Our starting design is a nanobody that sits against a largely helical surface of an ankyrin repeat-containing protein from Phytophthora. Every structure and binding outcome here comes from computation, and none has been measured.

The target: METPLLLRVKLALSPDFEAFPHVIQYVSDLLLPRTIDGAIYNDLHRIKKVYEPFLPRTVGAMDGAAARGRLDILQSLQSAHREGCSSAAFVGAAAHAHLDVIWWLNEFYESLARPAEMVNAAARNGHVQVVEFLRRKLNREELVSALEVATASGHRNVAELLRVKLIGD

The starting nanobody: QVKLQESGGGLVQPGESLTLSCAVSVRLSSLGIVGWYRQAPGKQREMVASIYISGSTRYLDSVKGRFTVSRDNTKNTVKLQMNSLKPEDTAIYYCNAKEYDGLDAYQYWGQGTQVTVSS

Predicted structure:
Amino acid sequence: METPLLLRVKLALSPDFEAFPHVIQYVSDLLLPRTIDGAIYNDLHRIKKVYEPFLPRTVGAMDGAAARGRLDILQSLQSAHREGCSSAAFVGAAAHAHLDVIWWLNEFYESLARPAEMVNAAARNGHVQVVEFLRRKLNREELVSALEVATASGHRNVAELLRVKLIGD
Amino acid sequence: QVKLQESGGGLVQPGESLTLSCAVSVRLSSLGIVGWYRQAPGKQREMVASIYISGSTRYLDSVKGRFTVSRDNTKNTVKLQMNSLKPEDTAIYYCNAKEYDGLDAYQYWGQGTQVTVSS
Repeated sequence: METPLLLRVKLALSPDFEAFPHVIQYVSDLLLPRTIDGAIYNDLHRIKKVYEPFLPRTVGAMDGAAARGRLDILQSLQSAHREGCSSAAFVGAAAHAHLDVIWWLNEFYESLARPAEMVNAAARNGHVQVVEFLRRKLNREELVSALEVATASGHRNVAELLRVKLIGD
Repeated sequence: QVKLQESGGGLVQPGESLTLSCAVSVRLSSLGIVGWYRQAPGKQREMVASIYISGSTRYLDSVKGRFTVSRDNTKNTVKLQMNSLKPEDTAIYYCNAKEYDGLDAYQYWGQGTQVTVSS
């Protein structure tokens, strides 16, 4: 069973390629994402409805929603989506300072938390509140690594926080 | 220590409304999640409604559309508007707050307020 054609491909190509349906299908398939995940985390109801039977669902749906701070999408997915998420959900939420998403993820997916990676992502993006939130989960080597990331990324307030924490326990 | 005090419980008829209020002794902005739990006789305590620091809300399925949780950071209060009450909603309602230290949560509970919906 062939996937439904993208409307833009059908409109742009079909008058000139009516005799070549395999070319139309091939171009449409090249433009489709490999999963339905993007339609889910961007809340694209019509695309989801049309393509869900043809595109696989992965952890990317929850990972993408988490990185985008979409707690509403995460909550709607939780009961219906057996795929769950990966550690990328935590790291993405940390990279964009979505604390409520981090708390929600920790309640239901605690074993996937990666504090050192999360702090590095937050430090790279200057999110001092996330670094402060998670620094107690890091050992000295991990704190030094985060300090190097914050310094290289030009985030003096994060670097200062990490220096203070390295001196005091 | 965070102190929570509930008010607004009582006895009502089916279909009526109640508003529960919870006074919180600290700034609400220092708490990650605040909300309401309930415990009916012989049952486990269950989450009814929660509101995150971002303003996002979460509801027990059986109350969704009937109950609304809100917070007032200026007054340091959390409210639960309960509409279309049913006998099944009869329980002690507890205010709850979660204060996060990293990924660890410290929970605080109020004393509870009785809500009774006559059968």

Numbering runs sequentially along each chain, without an antibody scheme. In the binder's CDR2, Tyr52, Ile53 and Ser54 cover target Leu71, Asp100 and Trp103, while Arg58 pairs with target Glu107. In CDR3, Tyr100 also meets target Trp103, Leu103 lies against target Asn106 and Leu134, and Asp101 and Asp104 form salt bridges with target Arg136 and Lys137. Each round mutates the best binder so far, our baseline.

## Round 1

We begin with I53L, where isoleucine rests on target Trp103. This is probably a neutral change, so the baseline stays. Leucine only grazes the ring, but its similar size and hydrophobicity may make it an adequate substitute.

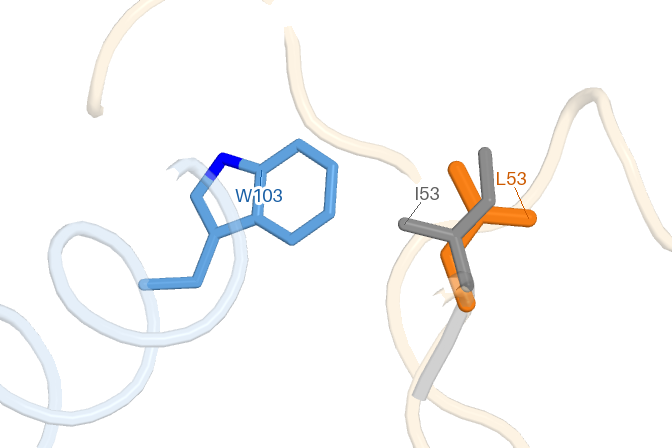
I53L beside target Trp103, with the old side chain gray, the new one orange and the target blue. Here and below, any dashes link polar atoms that lie close in one sampled model; the text follows the consensus of the predictions, so the two can differ.

## Round 2

Next is R58M+Y100F. Arg58 touches target Gln75 and Phe108 besides pairing with Glu107, and Tyr100 leans on target Trp103.

What this produces is tighter predicted binding, and a new baseline. Met58 lies against target Leu71, Gln75 and Trp104, while Phe100 keeps tyrosine's contact. Covering hydrophobic surface may outweigh the lost salt bridge, though we cannot credit either mutation alone.

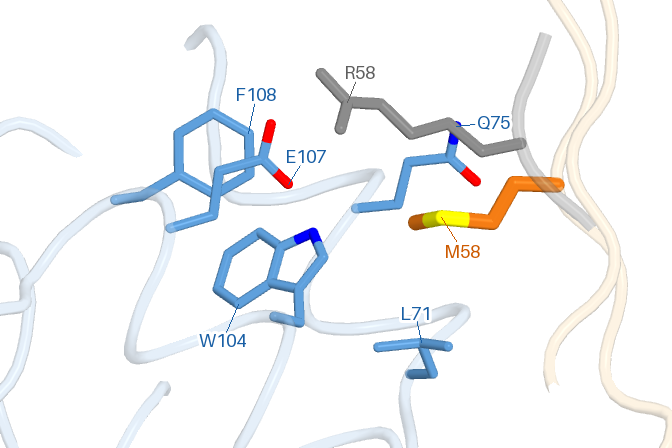
R58M among target Leu71, Gln75, Trp104, Glu107 and Phe108.

## Round 3

Now take Y52L+Y59V+L103V. Tyr52 covers target Leu71 and Asp100, and Tyr59 brushes target Gln75. Leu103 contacts target Asn106, Phe133 and Leu134, with a backbone hydrogen bond to the first.

This mutant should bind far less avidly than the baseline, so we drop it. It cannot be placed reliably on the target; perhaps the smaller side chains leave gaps under both loops.

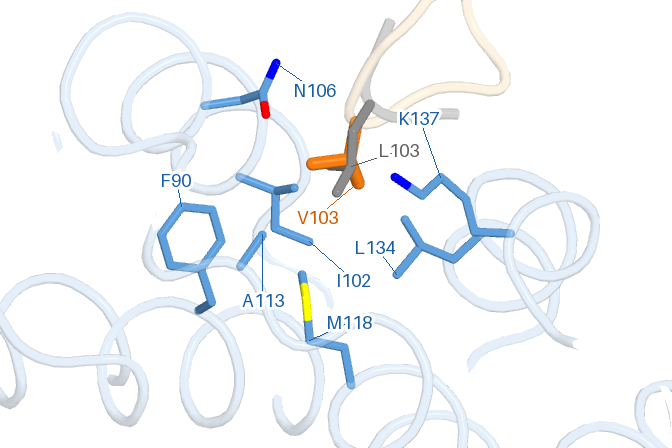
L103V with target residues including Ile102, Asn106, Met118 and Leu134.

## Round 4

I53D+F100N changes two binder residues that rest on target Trp103. We expect binding to fall sharply, and keep the baseline. No trustworthy arrangement emerges, but a charge and a small amide are plausibly poor partners for tryptophan's broad ring.

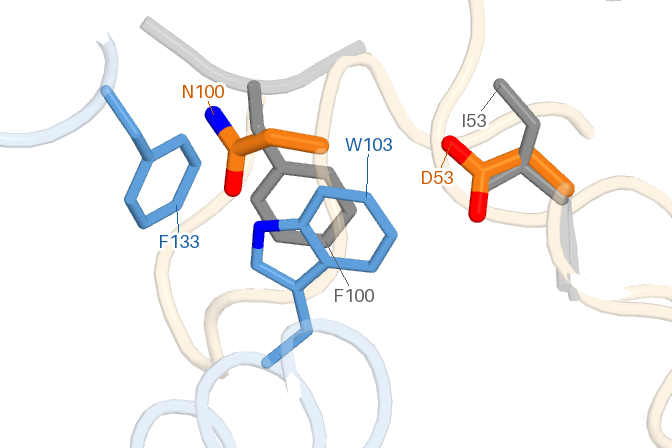
I53D+F100N overlaid on the earlier pose, near target Trp103 and Phe133.

## Round 5

G32A adds a methyl group in CDR1, where glycine hardly reaches target Trp103. The binder is predicted to perform like the baseline, which stands. Alanine does settle against the ring, apparently too small a gain to matter alone.

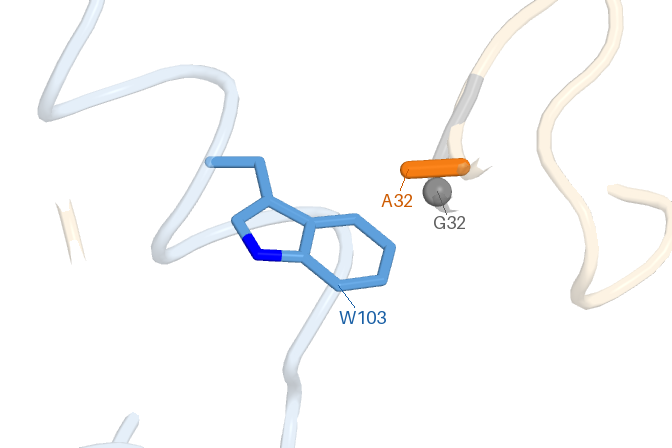
G32A next to target Trp103.

## Round 6

D101E+L103Y+D104E lengthens the acids paired with target Arg136 and Lys137, and enlarges the leucine against target Asn106, Phe133 and Leu134.

The prediction is a much worse binder, which we set aside. Its placement is uncertain. Tyrosine may crowd the leucine's site, or the longer acids may misalign their charges.

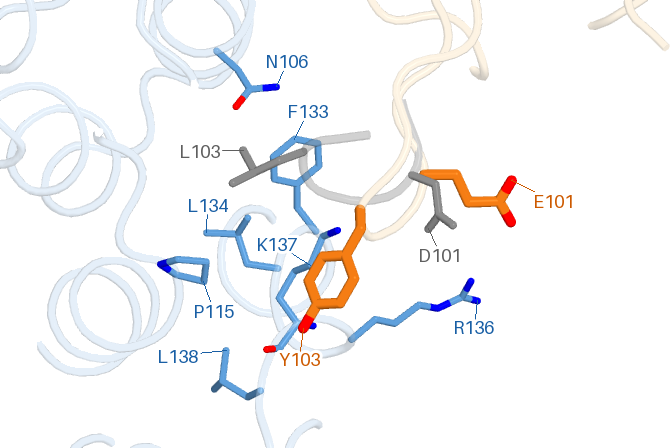
D101E+L103Y overlaid on the earlier pose, near target Asn106, Phe133, Leu134, Arg136 and Lys137.

## Round 7

G32A+I53L+A105K combines two familiar mutations beside target Trp103 with one at Ala105, which has no lasting target contact. The result is tighter predicted binding, and all three enter the baseline.

Ala32 and Leu53 both press on target Trp103, while Lys105 merely skims target Asn106 and Glu107. Binder Lys98, Phe100 and Asp101 gain contacts with target Glu107, Asn106 and Lys137, respectively. Leu103 stops packing against target Asn106 but keeps its hydrogen bond. Lysine may favor the nearby acid, or the mutations may cooperate; A105K is not tested alone.

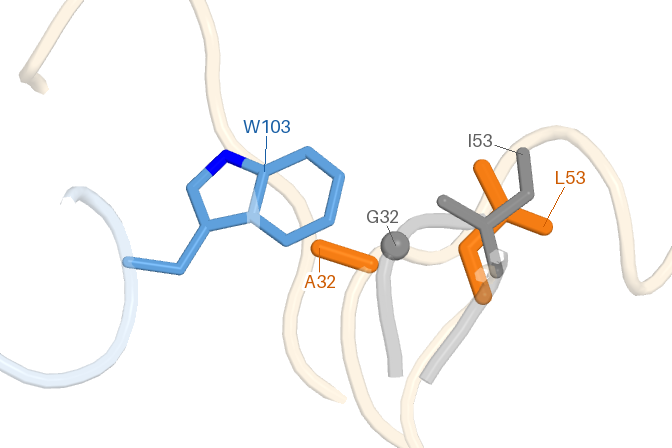
G32A+I53L around target Trp103.

## Round 8

Consider L53F+Y59R+L103V. Leu53 touches target Trp103, Tyr59's backbone hydrogen-bonds to target Gln75, and Leu103 nestles among target Pro115, Met118, Phe133 and Leu134.

This mutant should bind much less avidly, so the baseline holds. There is no dependable structure to inspect. Sharing L103V with round 3 suggests that valine underfills that hydrophobic pocket, although other mutations accompany it both times.

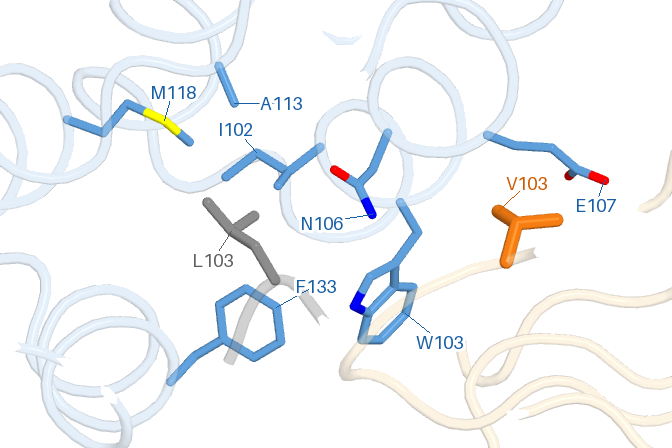
L103V overlaid on the earlier pose, with target residues including Asn106, Met118 and Phe133.

## Round 9

In Y52N+S56R+T57V, we replace a tyrosine spanning target Leu71, Asp100 and Trp103, a serine brushing the first two, and a threonine without a steady partner. Binding is expected to fall steeply, and we keep none of them.

The nanobody shifts. Asn52 only grazes the surface around target Asp100, and Arg56 hydrogen-bonds to target Gly69's backbone. Despite new contacts elsewhere, Ala32 and Leu53 leave target Trp103, and Ser54 loses its bond to target Asp100. Removing the aromatic ring may unseat CDR2.

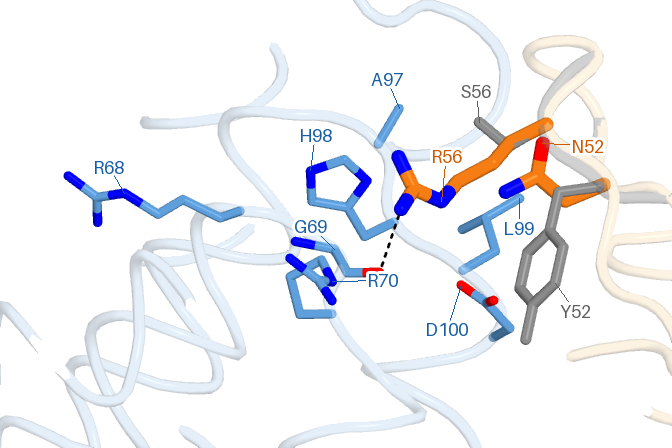
Y52N+S56R near target Gly69, Ala97, Leu99 and Asp100, with the old binder overlaid on the new pose.

## Round 10

Next comes S54Y+T57D+K105G. Ser54 hydrogen-bonds to target Asp100, Thr57 has no stable contact, and Lys105 skims target Asn106 and Glu107.

This binder is predicted to fall far short of the baseline, and is discarded. It shifts, with Tyr54 just reaching target Leu99 and neither Asp57 nor Gly105 engaging. CDR3 loses contacts with target Lys137 and Pro115. Tyrosine is probably too bulky to reproduce serine's bond.

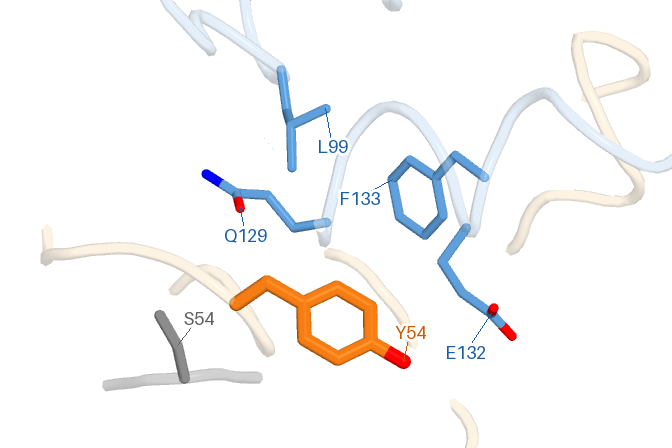
S54Y near target Leu99, Gln129, Glu132 and Phe133, with the old binder overlaid on the new pose.

## Round 11

D104Q puts a neutral amide in place of the acid paired with target Lys137. The prediction is a better binder, and it becomes our baseline. Gln104 makes no lasting target contact, so its contacts don't explain the gain.

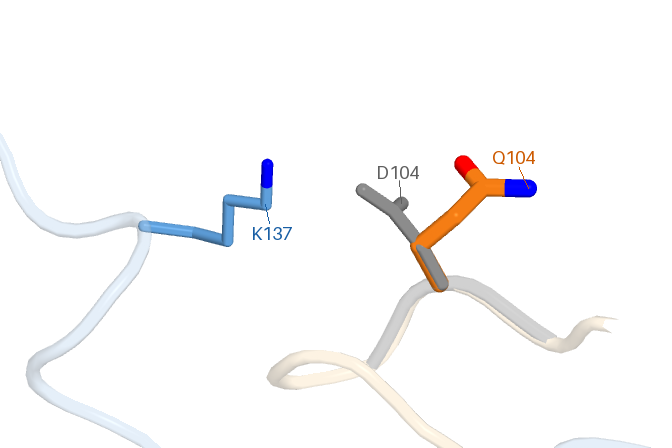
D104Q beside target Lys137.

## Round 12

F100V+K105N replaces the ring lying on target Trp103, Asn106 and Phe133, and the lysine skimming target Asn106 and Glu107. What it produces is far weaker predicted binding, so we keep the baseline.

Val100 retains both aromatic partners but loses target Asn106, while Asn105 touches as lightly as lysine. Reduced packing, the lost positive charge, or both could be responsible.

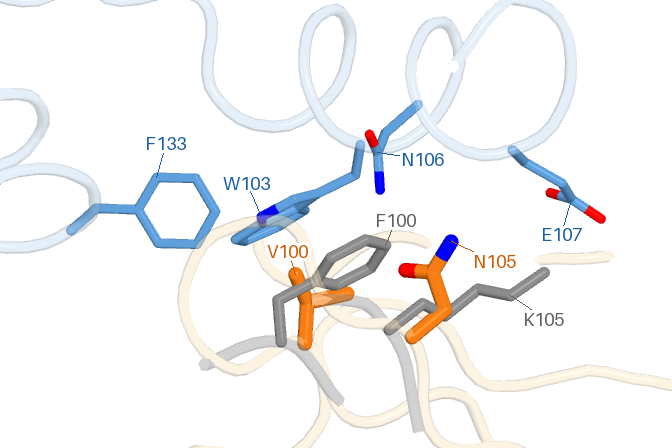
F100V+K105N with target Trp103, Asn106, Glu107 and Phe133.

## Round 13

A32G+Y52F removes the methyl resting on target Trp103, and the hydroxyl of the tyrosine now contacting target Leu71, Asp100 and Trp104. This mutant should bind less avidly, and we pass on it.

Gly32 scarcely reaches target Trp103, Phe52 loses target Trp104, and Phe100 loses target Asn106. These small packing losses may add up.

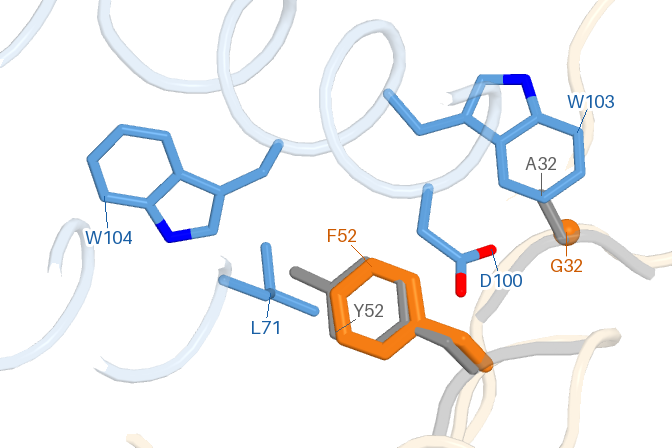
A32G+Y52F with target Leu71, Asp100, Trp103 and Trp104.

## Round 14

G102A alters a CDR3 glycine in glancing contact with target Phe133 and Lys137. We expect binding to fall, so glycine stays. Alanine actually gains packing against target Lys137; perhaps the loop needs a backbone shape that glycine adopts more easily.

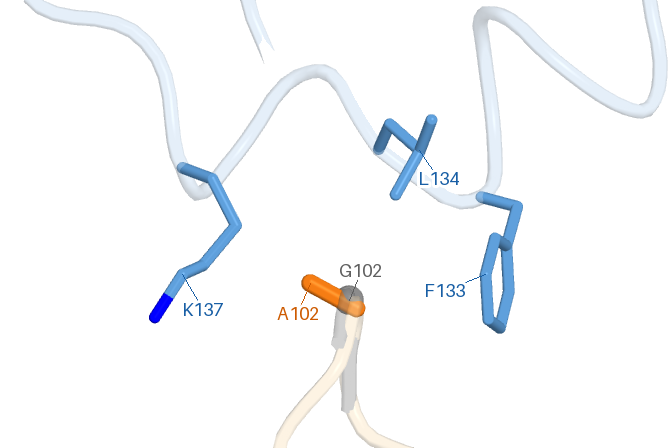
G102A near target Phe133, Leu134 and Lys137.

## Round 15

Y52W enlarges the ring lying against target Leu71, Asp100 and Trp104. This binder is predicted to underperform the baseline badly, and is not kept. No reliable placement emerges, but tryptophan may simply be too large here.

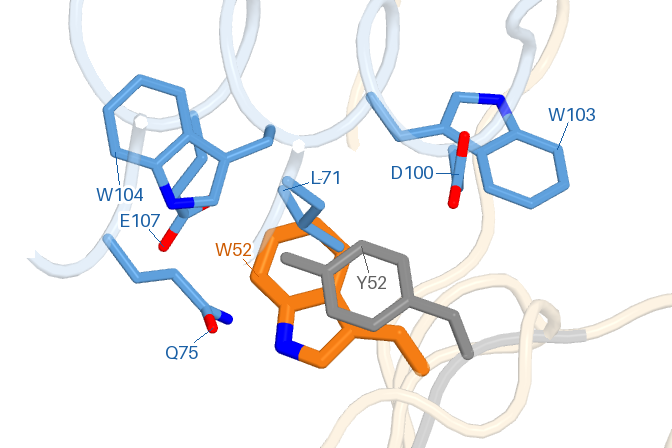
Y52W with target residues including Leu71, Asp100, Trp103 and Trp104.

## The resulting design

The best design is round 11's, carrying G32A+I53L+R58M+Y100F+D104Q+A105K. Its interface is modelled with confidence, and it is predicted to bind far better than the start.

Its sequence: QVKLQESGGGLVQPGESLTLSCAVSVRLSSLAIVGWYRQAPGKQREMVASIYLSGSTMYLDSVKGRFTVSRDNTKNTVKLQMNSLKPEDTAIYYCNAKEFDGLQKYQYWGQGTQVTVSS

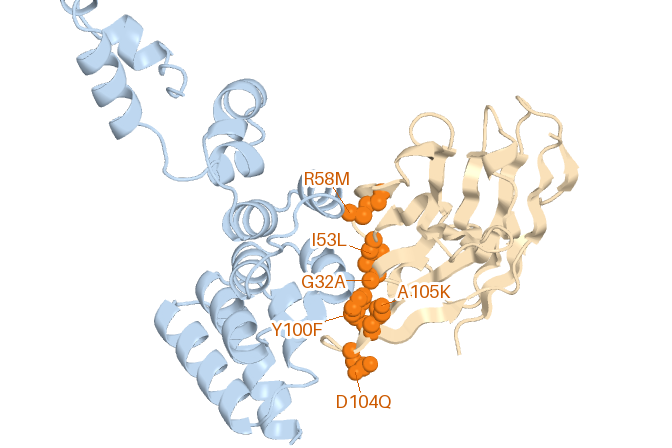
The final complex, with the target pale blue, the binder pale orange and side chains changed from the start as orange spheres.

So what does this target want? The predictions favor well-fitted hydrophobic cover in three places. Binder Ala32, Leu53 and aromatic Phe100 surround target Trp103. Binder Tyr52 and Met58 cover target Leu71 and Trp104. Binder Leu103 fills the pocket of target Pro115, Met118, Phe133 and Leu134.

Around these, the favored binder has small hydroxyl side chains at 54 and 56 for target Asp100, lysine at 98 for target Glu107, and aspartate at 101 for target Arg136 and Lys137. It keeps glycine at 102 and prefers glutamine to aspartate at 104, so a salt bridge is not automatically worth preserving.

In the binder, the clearest things to avoid are tryptophan at 52 and alanine at 102. Less certainly, because the mutations come in groups, the predictions also discourage shrinking 52 or 100, putting charge at 53 or bulk at 54, and resizing Leu103.